# A nanobody against a Selaginella bulb-type lectin domain

The target is a bulb-type lectin domain-containing protein from Selaginella moellendorffii.

Target sequence: MLVSGAFLLSPNQIYILHMQNDCNLVLYYRKIVVWNTKTDKKGVGCFLRIHKNGSLVIYDNNINVIWSNMYWKNDGFVFSLCVENTGHVVVYDTDNQICIWISK

Starting nanobody, numbered sequentially along the chain: EVQLLESGGGEVQPGGSLRLSCAASGFTVSDNFISWYRQAPGKQREWVSVILTSGFTFYAESVKGRFTISRDNAKNTLYLQMSSLRAEDTAVYYCAKAEQYNGVYNNRYWGQGTLVTVKP

Co-folded model of the target and the binder:
Amino acid sequence: MLVSGAFLLSPNQIYILHMQNDCNLVLYYRKIVVWNTKTDKKGVGCFLRIHKNGSLVIYDNNINVIWSNMYWKNDGFVFSLCVENTGHVVVYDTDNQICIWISK
Amino acid sequence: EVQLLESGGGEVQPGGSLRLSCAASGFTVSDNFISWYRQAPGKQREWVSVILTSGFTFYAESVKGRFTISRDNAKNTLYLQMSSLRAEDTAVYYCAKAEQYNGVYNNRYWGQGTLVTVKP
Repeated sequence: MLVSGAFLLSPNQIYILHMQNDCNLVLYYRKIVVWNTKTDKKGVGCFLRIHKNGSLVIYDNNINVIWSNMYWKNDGFVFSLCVENTGHVVVYDTDNQICIWISK
Repeated sequence: EVQLLESGGGEVQPGGSLRLSCAASGFTVSDNFISWYRQAPGKQREWVSVILTSGFTFYAESVKGRFTISRDNAKNTLYLQMSSLRAEDTAVYYCAKAEQYNGVYNNRYWGQGTLVTVKP
């Protein structure tokens, strides 16, 4: 779970994925926005969650859905959220070592 | 104990410049991820910039090209050089120290803030 104000880094630290206080989820390359959910001002106290089916969802503090990557897989797998050195946000099926979703 | 103390705020005309300082104690700034945030009256606190241990810097889109984050390791101090200031930059500015759990970085320690006022 990535709470408001929290962030992830690529292993080489040149990409930051920031769950911003304005409810936008933004991937930066140094000083440049390379991807975002375009959800700024859409909620208060927003957080990003990865579900057991591998879907990514942004909720506000009232648990309203603000954004979803609209992708999932069958239950029973372990999923992780990563920022890749290639400049992408990735949902990874860790048991099968396969990327199931990648930010465009 | 971890402490962060901001200074350098004040009144400035549009187009002006200010440099904010964040004096750190209880930790080494070069070994930590330190951010600037700001909060305008009646608005949520918003992220402005972060400097990583690697020296890499990141900026919110609203301040890109106008603000520069830096640190002076000998003084254990973080700076925010602000230029081309606009009325919308009026806010209390805070520095914050992140801590990591399971690959996630969260801001755990905050300064008291310093007020920047850009006159309309």

Nothing here is measured; the structures and the binding effects are all computational predictions.

## The pocket around target F7

Provided F33->I is present in CDR1, the binder's hold on the target is predicted to tighten. The original phenylalanine lies against F7 and L9, two hydrophobic strand residues of the target, while the isoleucine touches only F7. The gain therefore comes with a contact lost. A smaller, branched side chain may fit more comfortably beside the target's ring, though the contacts alone do not establish that. This variant becomes the template, the best design so far and the one on which the next mutation is made.

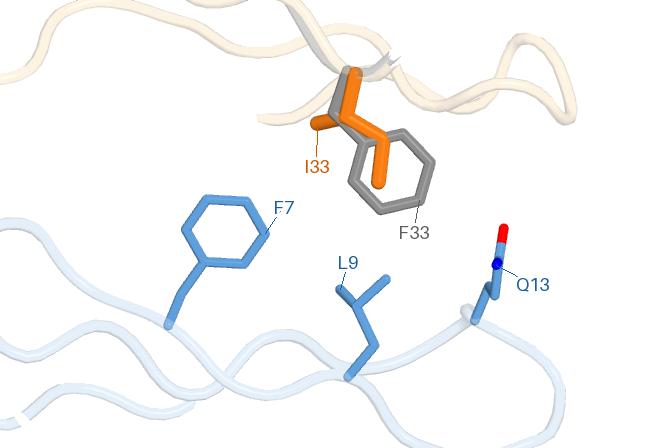
F33->I beside target F7, L9 and Q13, with the old side chain in gray, the new one in orange and the target's residues in blue. In every panel, a dashed line is a polar contact in that particular model; only those that persist from model to model count as bonds in the text.

For A98->Y in CDR3, the computed call is far worse. The alanine's methyl group rests against target F7, and with tyrosine there the binder can no longer be placed reliably on the target. Pairing two aromatic rings can be favorable, but only if there is room for both, and I suspect there is little here. The template keeps A98.

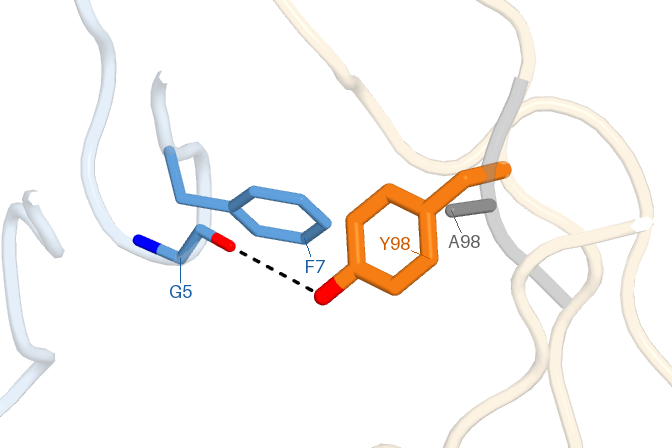
A98->Y, shown with target G5 and F7.

## CDR2 along target Q13 and I14

So, the T53->S variant versus the template: they are predicted to bind about equally well. Threonine only grazes Q13 in a target loop, and serine does the same. The mutation keeps the hydroxyl and removes a methyl group that apparently contributes little. With nothing gained, T53 stays.

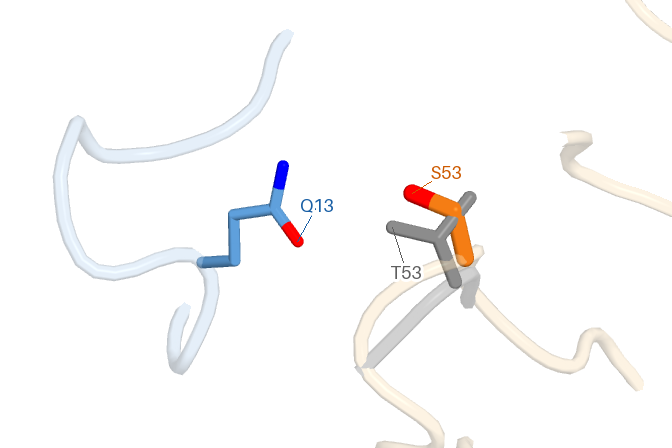
T53->S next to target Q13.

Let's talk about T53->L together with F56->M. The pair hurts predicted binding badly. In the template, binder T53 brushes target Q13 and binder F56 leans on target I14, whereas the variant has no trustworthy binding geometry to inspect. Leucine puts a larger, nonpolar group at the rim, and methionine replaces a rigid ring with a flexible chain. Either could be responsible, and this variant cannot separate them. Neither is kept.

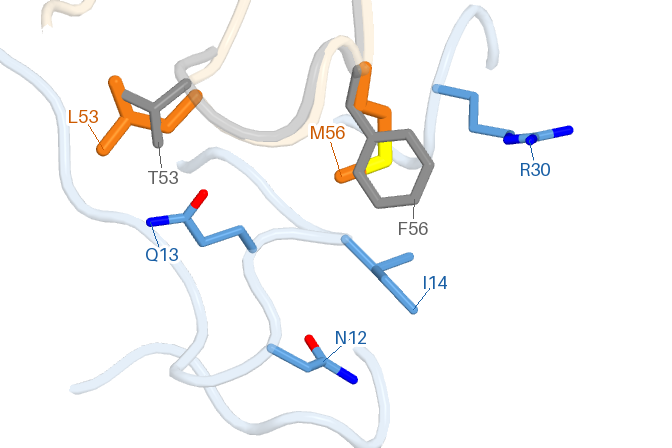
T53->L and F56->M, with the variant laid onto the earlier design's pose near target N12, Q13, I14 and R30.

## CDR3 and the target's N-terminal segment

With N106->P on the binder, predicted affinity falls far below the template's. The asparagine makes only glancing contact with target V3 and A6, yet the proline variant finds no convincing placement. The likely reason is next door, where binder Y105 forms a backbone-to-backbone hydrogen bond with target F7. Proline restricts the main chain and lacks an amide hydrogen, so it may distort the loop that presents Y105. The template retains N106.

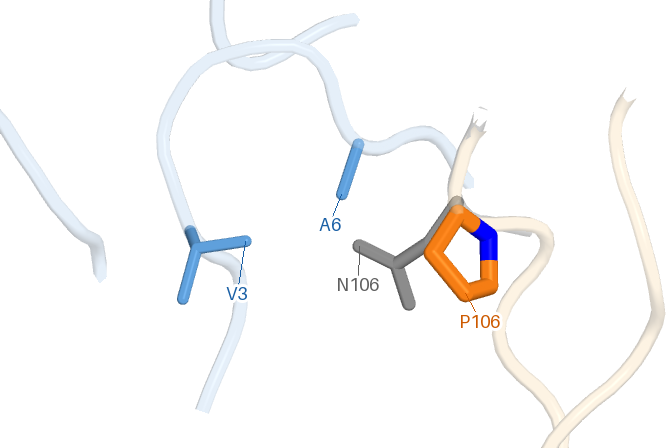
N106->P, with the variant laid onto the earlier design's pose beside target V3 and A6.

With G103->R in place, the binder's hold is expected to stay about the same. Glycine skims target F7 and L8, and arginine keeps those light touches while just reaching target C82. That such a large, charged residue makes so little difference suggests its side chain lies mostly in solvent. The mutation is not carried forward.

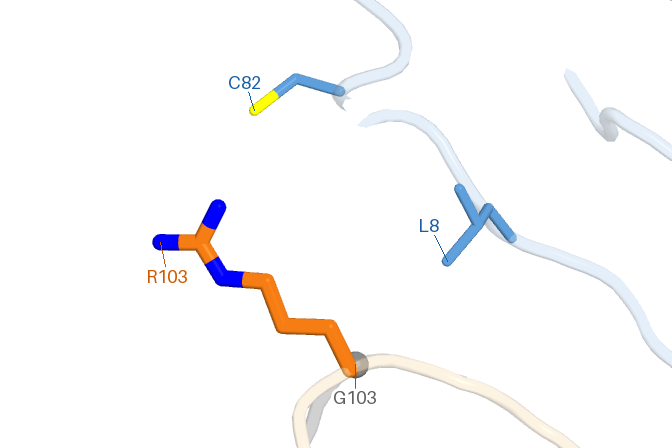
G103->R near target L8 and C82.

For L52->M in CDR2 combined with Y105->L in CDR3, the predicted verdict is much worse. Binder L52 sits against target L9 and Q13, and binder Y105 covers target F7 and L9 in addition to making its backbone hydrogen bond. The double mutant gives no dependable model of the complex. Both replacements are hydrophobic, so my inference is that the surface around target L9 is particular about shape, although I cannot assign the loss to either mutation. The template is unchanged.

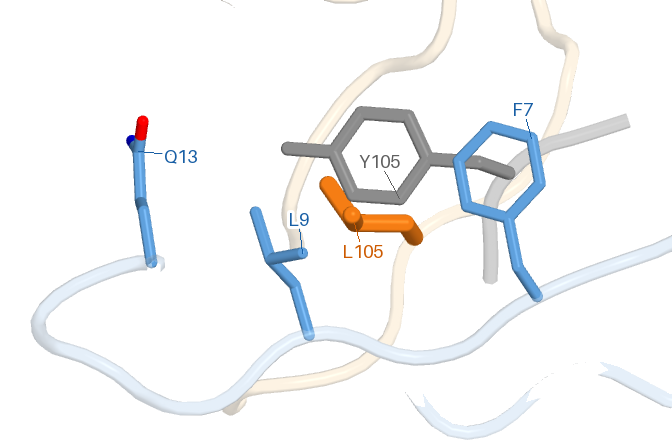
Y105->L, shown with target F7, L9 and Q13.

## CDR2 between target L9 and the R30–K31 loop

So, the Y59->E variant against the template: the variant is predicted to bind more tightly. The tyrosine rests against target K31. Glutamate keeps that contact, and its backbone now forms a hydrogen bond with the backbone of target R30. An acidic residue is a sensible neighbor for two basic ones, but the model shows no salt bridge. Since the new bond involves only main-chain atoms, the side chain probably helps indirectly, perhaps by letting the two segments settle closer. E59 joins I33 in the template.

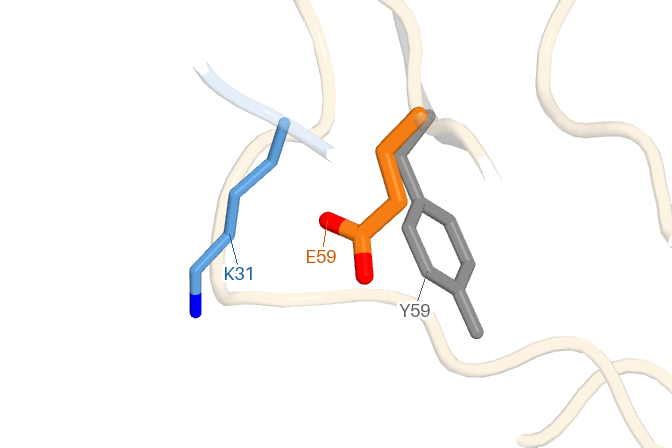
Y59->E beside target K31.

Now take F56->T along with Y105->I. Together they do severe damage to modelled binding. In the current template, binder F56 lies against target I14 and R30, while binder Y105 still hydrogen-bonds to the F7 backbone and covers target F7 and L9. With both rings replaced, the binder's position becomes uncertain. Short, beta-branched side chains probably cannot span the same surfaces, but the two effects are again entangled. Both aromatics stay.

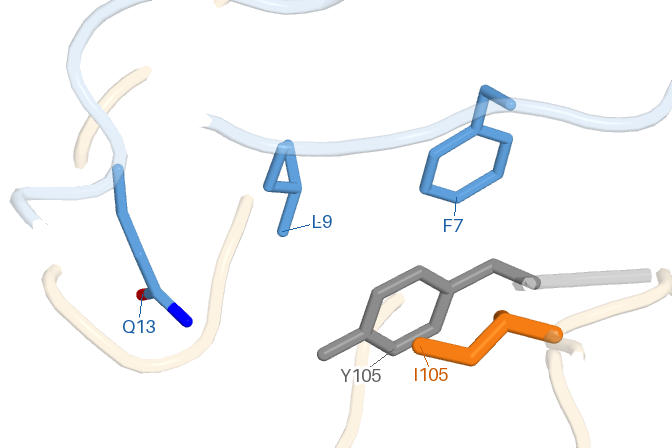
Y105->I, with the variant laid onto the earlier design's pose near target F7, L9 and Q13.

The binder variant L52->D has a much lower computed affinity than the template. Leucine nestles against target L9 and Q13, and with aspartate no reliable complex emerges. The two side chains are similar in length and branching, which points to chemistry as the problem. A carboxylate pressed against target L9 would give up water without gaining a compensating charge. L52 is retained.

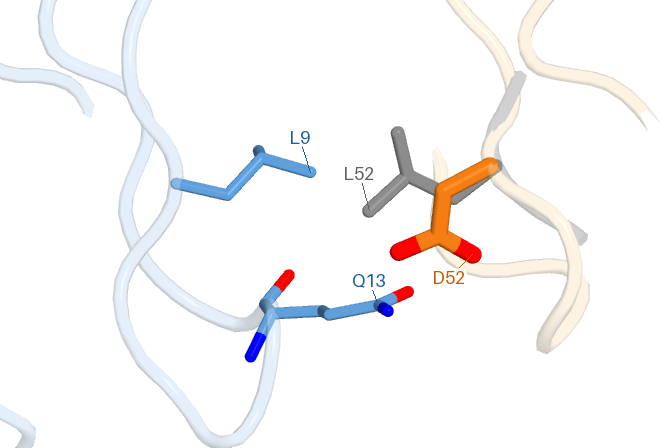
L52->D next to target L9 and Q13.

If L52->Y is present instead, the binder's hold is predicted to loosen greatly. Again the leucine's contacts with target L9 and Q13 give way to a complex too uncertain to interpret. Tyrosine offers plenty of nonpolar surface, but it is longer, flat and tipped with a hydroxyl. Read alongside the aspartate, it suggests that this site needs both nonpolar character and moderate size. The leucine stays.

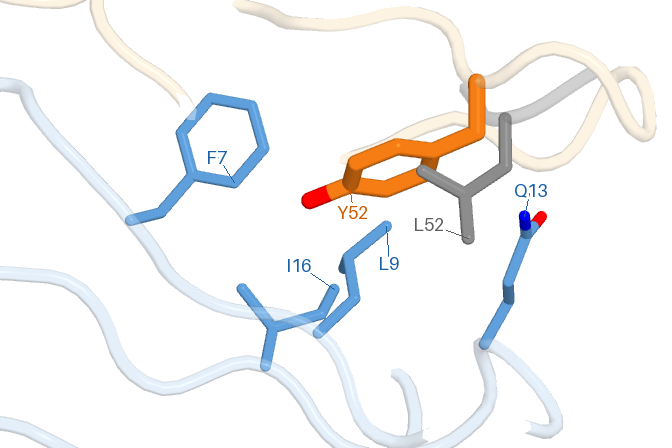
L52->Y among target F7, L9, Q13 and I16.

## CDR3 and CDR1, in and around the contact surface

For R108->F in CDR3, the computed call is far worse. Neither arginine nor phenylalanine makes a persistent contact with the target. The visible change is elsewhere, as binder E59 loses its backbone hydrogen bond to target R30. R108 may help set the shape of CDR3 and thus how the whole nanobody sits, but the local contacts do not explain the result. The template keeps R108.

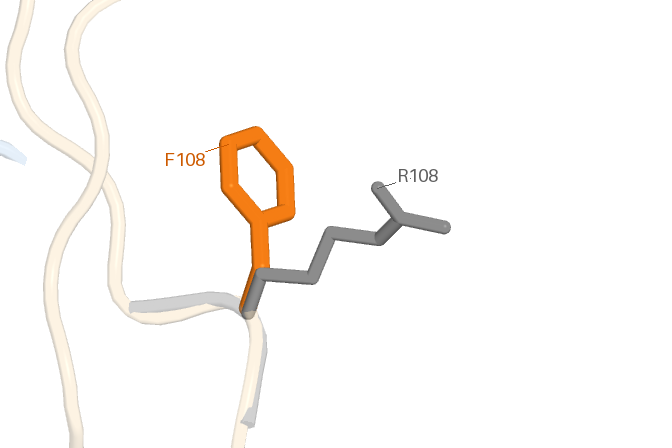
R108->F, with no target residue close enough to be drawn.

So, I33->F plus V104->I versus the template: the variant is expected to bind much more weakly. The restored phenylalanine touches target L9 again as well as F7, and isoleucine at binder position 104 meets target L2 and L8 just as valine does. No contact disappears at either position. Phenylalanine was the poorer choice at 33 in the starting background, so the reversion plausibly contributes. The extra carbon at 104 may add crowding, but that mutation is not isolated here. Neither is adopted.

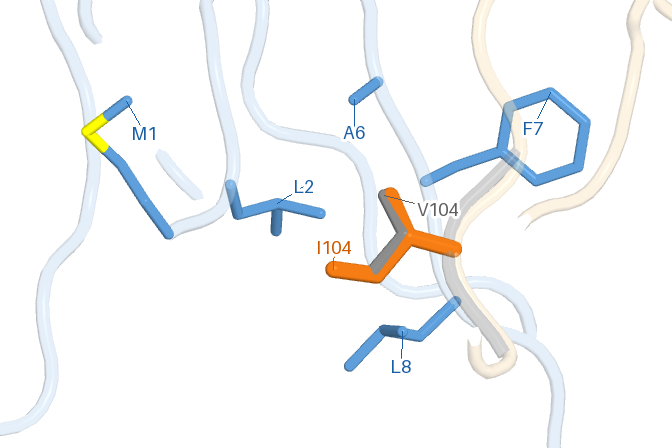
V104->I, shown with target M1, L2, A6, F7 and L8.

## The CDR2 rim

Let's look at F56->M on its own. It sharply weakens predicted binding. Phenylalanine spans target I14 and R30, whereas methionine keeps R30 and loses I14. A broad, rigid ring seems able to cover both loop residues in a way that a thin, flexible chain cannot. This mutation could therefore account for the earlier loss with T53->L, though that does not show the leucine to be harmless. F56 remains.

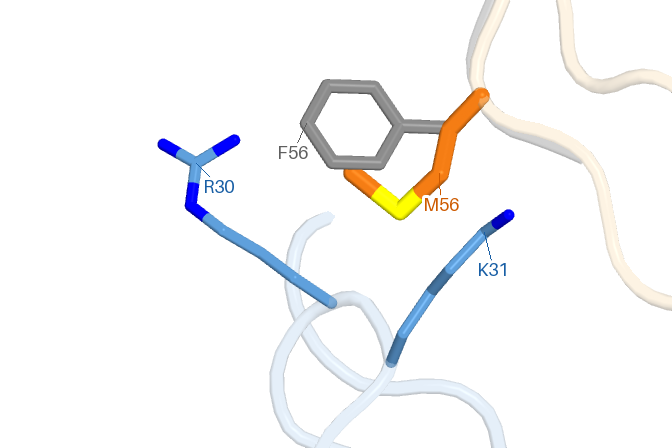
F56->M, with the old binder laid onto the new pose near target R30 and K31.

With T53->N and T57->S on the binder, predicted affinity rises above the template's. Position 53 grazes target Q13 before and after, and position 57 likewise stays in light contact with target R30, so these contacts do not explain the gain. Both mutations replace a beta-branched residue while remaining polar, which might let CDR2 seat its larger side chains more easily. The credit belongs to the pair, and both enter the template.

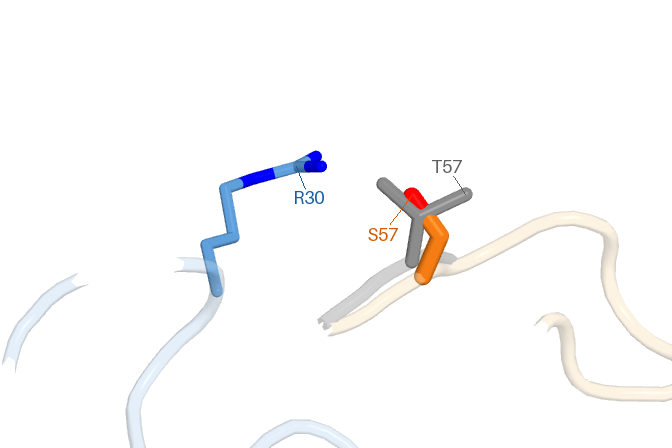
T57->S beside target R30.

## CDR1 and the neighboring framework

Once I33->M is introduced, the binder's hold is predicted to loosen. Methionine contacts target F7 as isoleucine does, but the surroundings rearrange. Binder W47 gains a contact with F7 and binder A98 loses one. Two framework hydrogen bonds present in the template also disappear, one from binder Y37 to the backbone of target G5 and one from the backbone of binder E61 to target Y28. The longer side chain may shift how the nanobody sits around F7, consistent with compact isoleucine also outperforming phenylalanine. I33 stays.

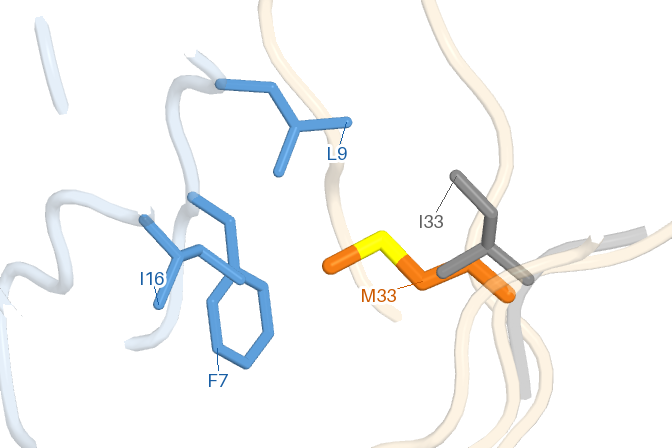
I33->M near target F7, L9 and I16.

## The interface as a whole

The best design carries F33->I, T53->N, T57->S and Y59->E. It is predicted to bind far better than the starting nanobody, and its interface is modelled with confidence.

Final sequence: EVQLLESGGGEVQPGGSLRLSCAASGFTVSDNIISWYRQAPGKQREWVSVILNSGFSFEAESVKGRFTISRDNAKNTLYLQMSSLRAEDTAVYYCAKAEQYNGVYNNRYWGQGTLVTVKP

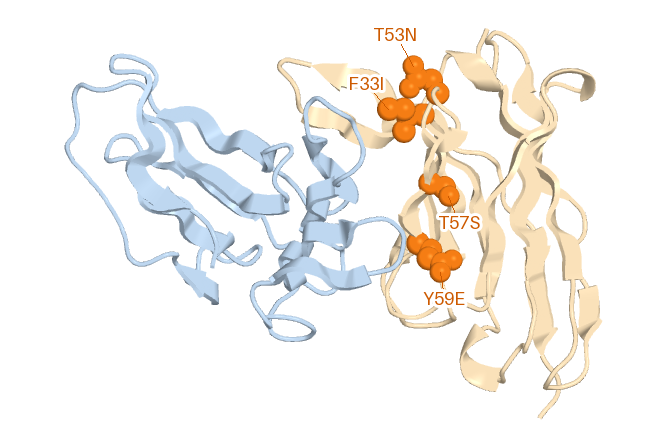
The whole final complex, with the target in pale blue, the binder in pale orange and the side chains that differ from the start as orange spheres.

The predictions favor a closely fitted hydrophobic surface around target F7, L8 and L9. On the binder, that means compact isoleucine at 33, small alanine at 98 and medium-sized, nonpolar leucine at 52. Binder V104 covers target L2 and L8, and binder Y105 adds both a ring and a backbone hydrogen bond at F7. Both look worth keeping, although they are changed only in double mutants.

Toward target I14 and Y28 through K31, the models favor aromatic surface supported by backbone hydrogen bonds. The clearest evidence is for the ring of binder F56 and for glutamate at 59, beside the target's basic loop. Binder F58 lies across target I14 to I16 and Y28 to R30, and framework residues Y37, W47, E61 and K64 extend the interface, though no variant tests these five. At the rim, the polar pair N53 and S57 is preferred to two threonines.

The predictions argue against longer or bulkier residues at binder positions 33 and 98, an acid or a large ring at 52, and loss of the ring at 56. They also disfavor proline at 106 and phenylalanine at 108, so a position with little or no target contact should not be assumed free to change.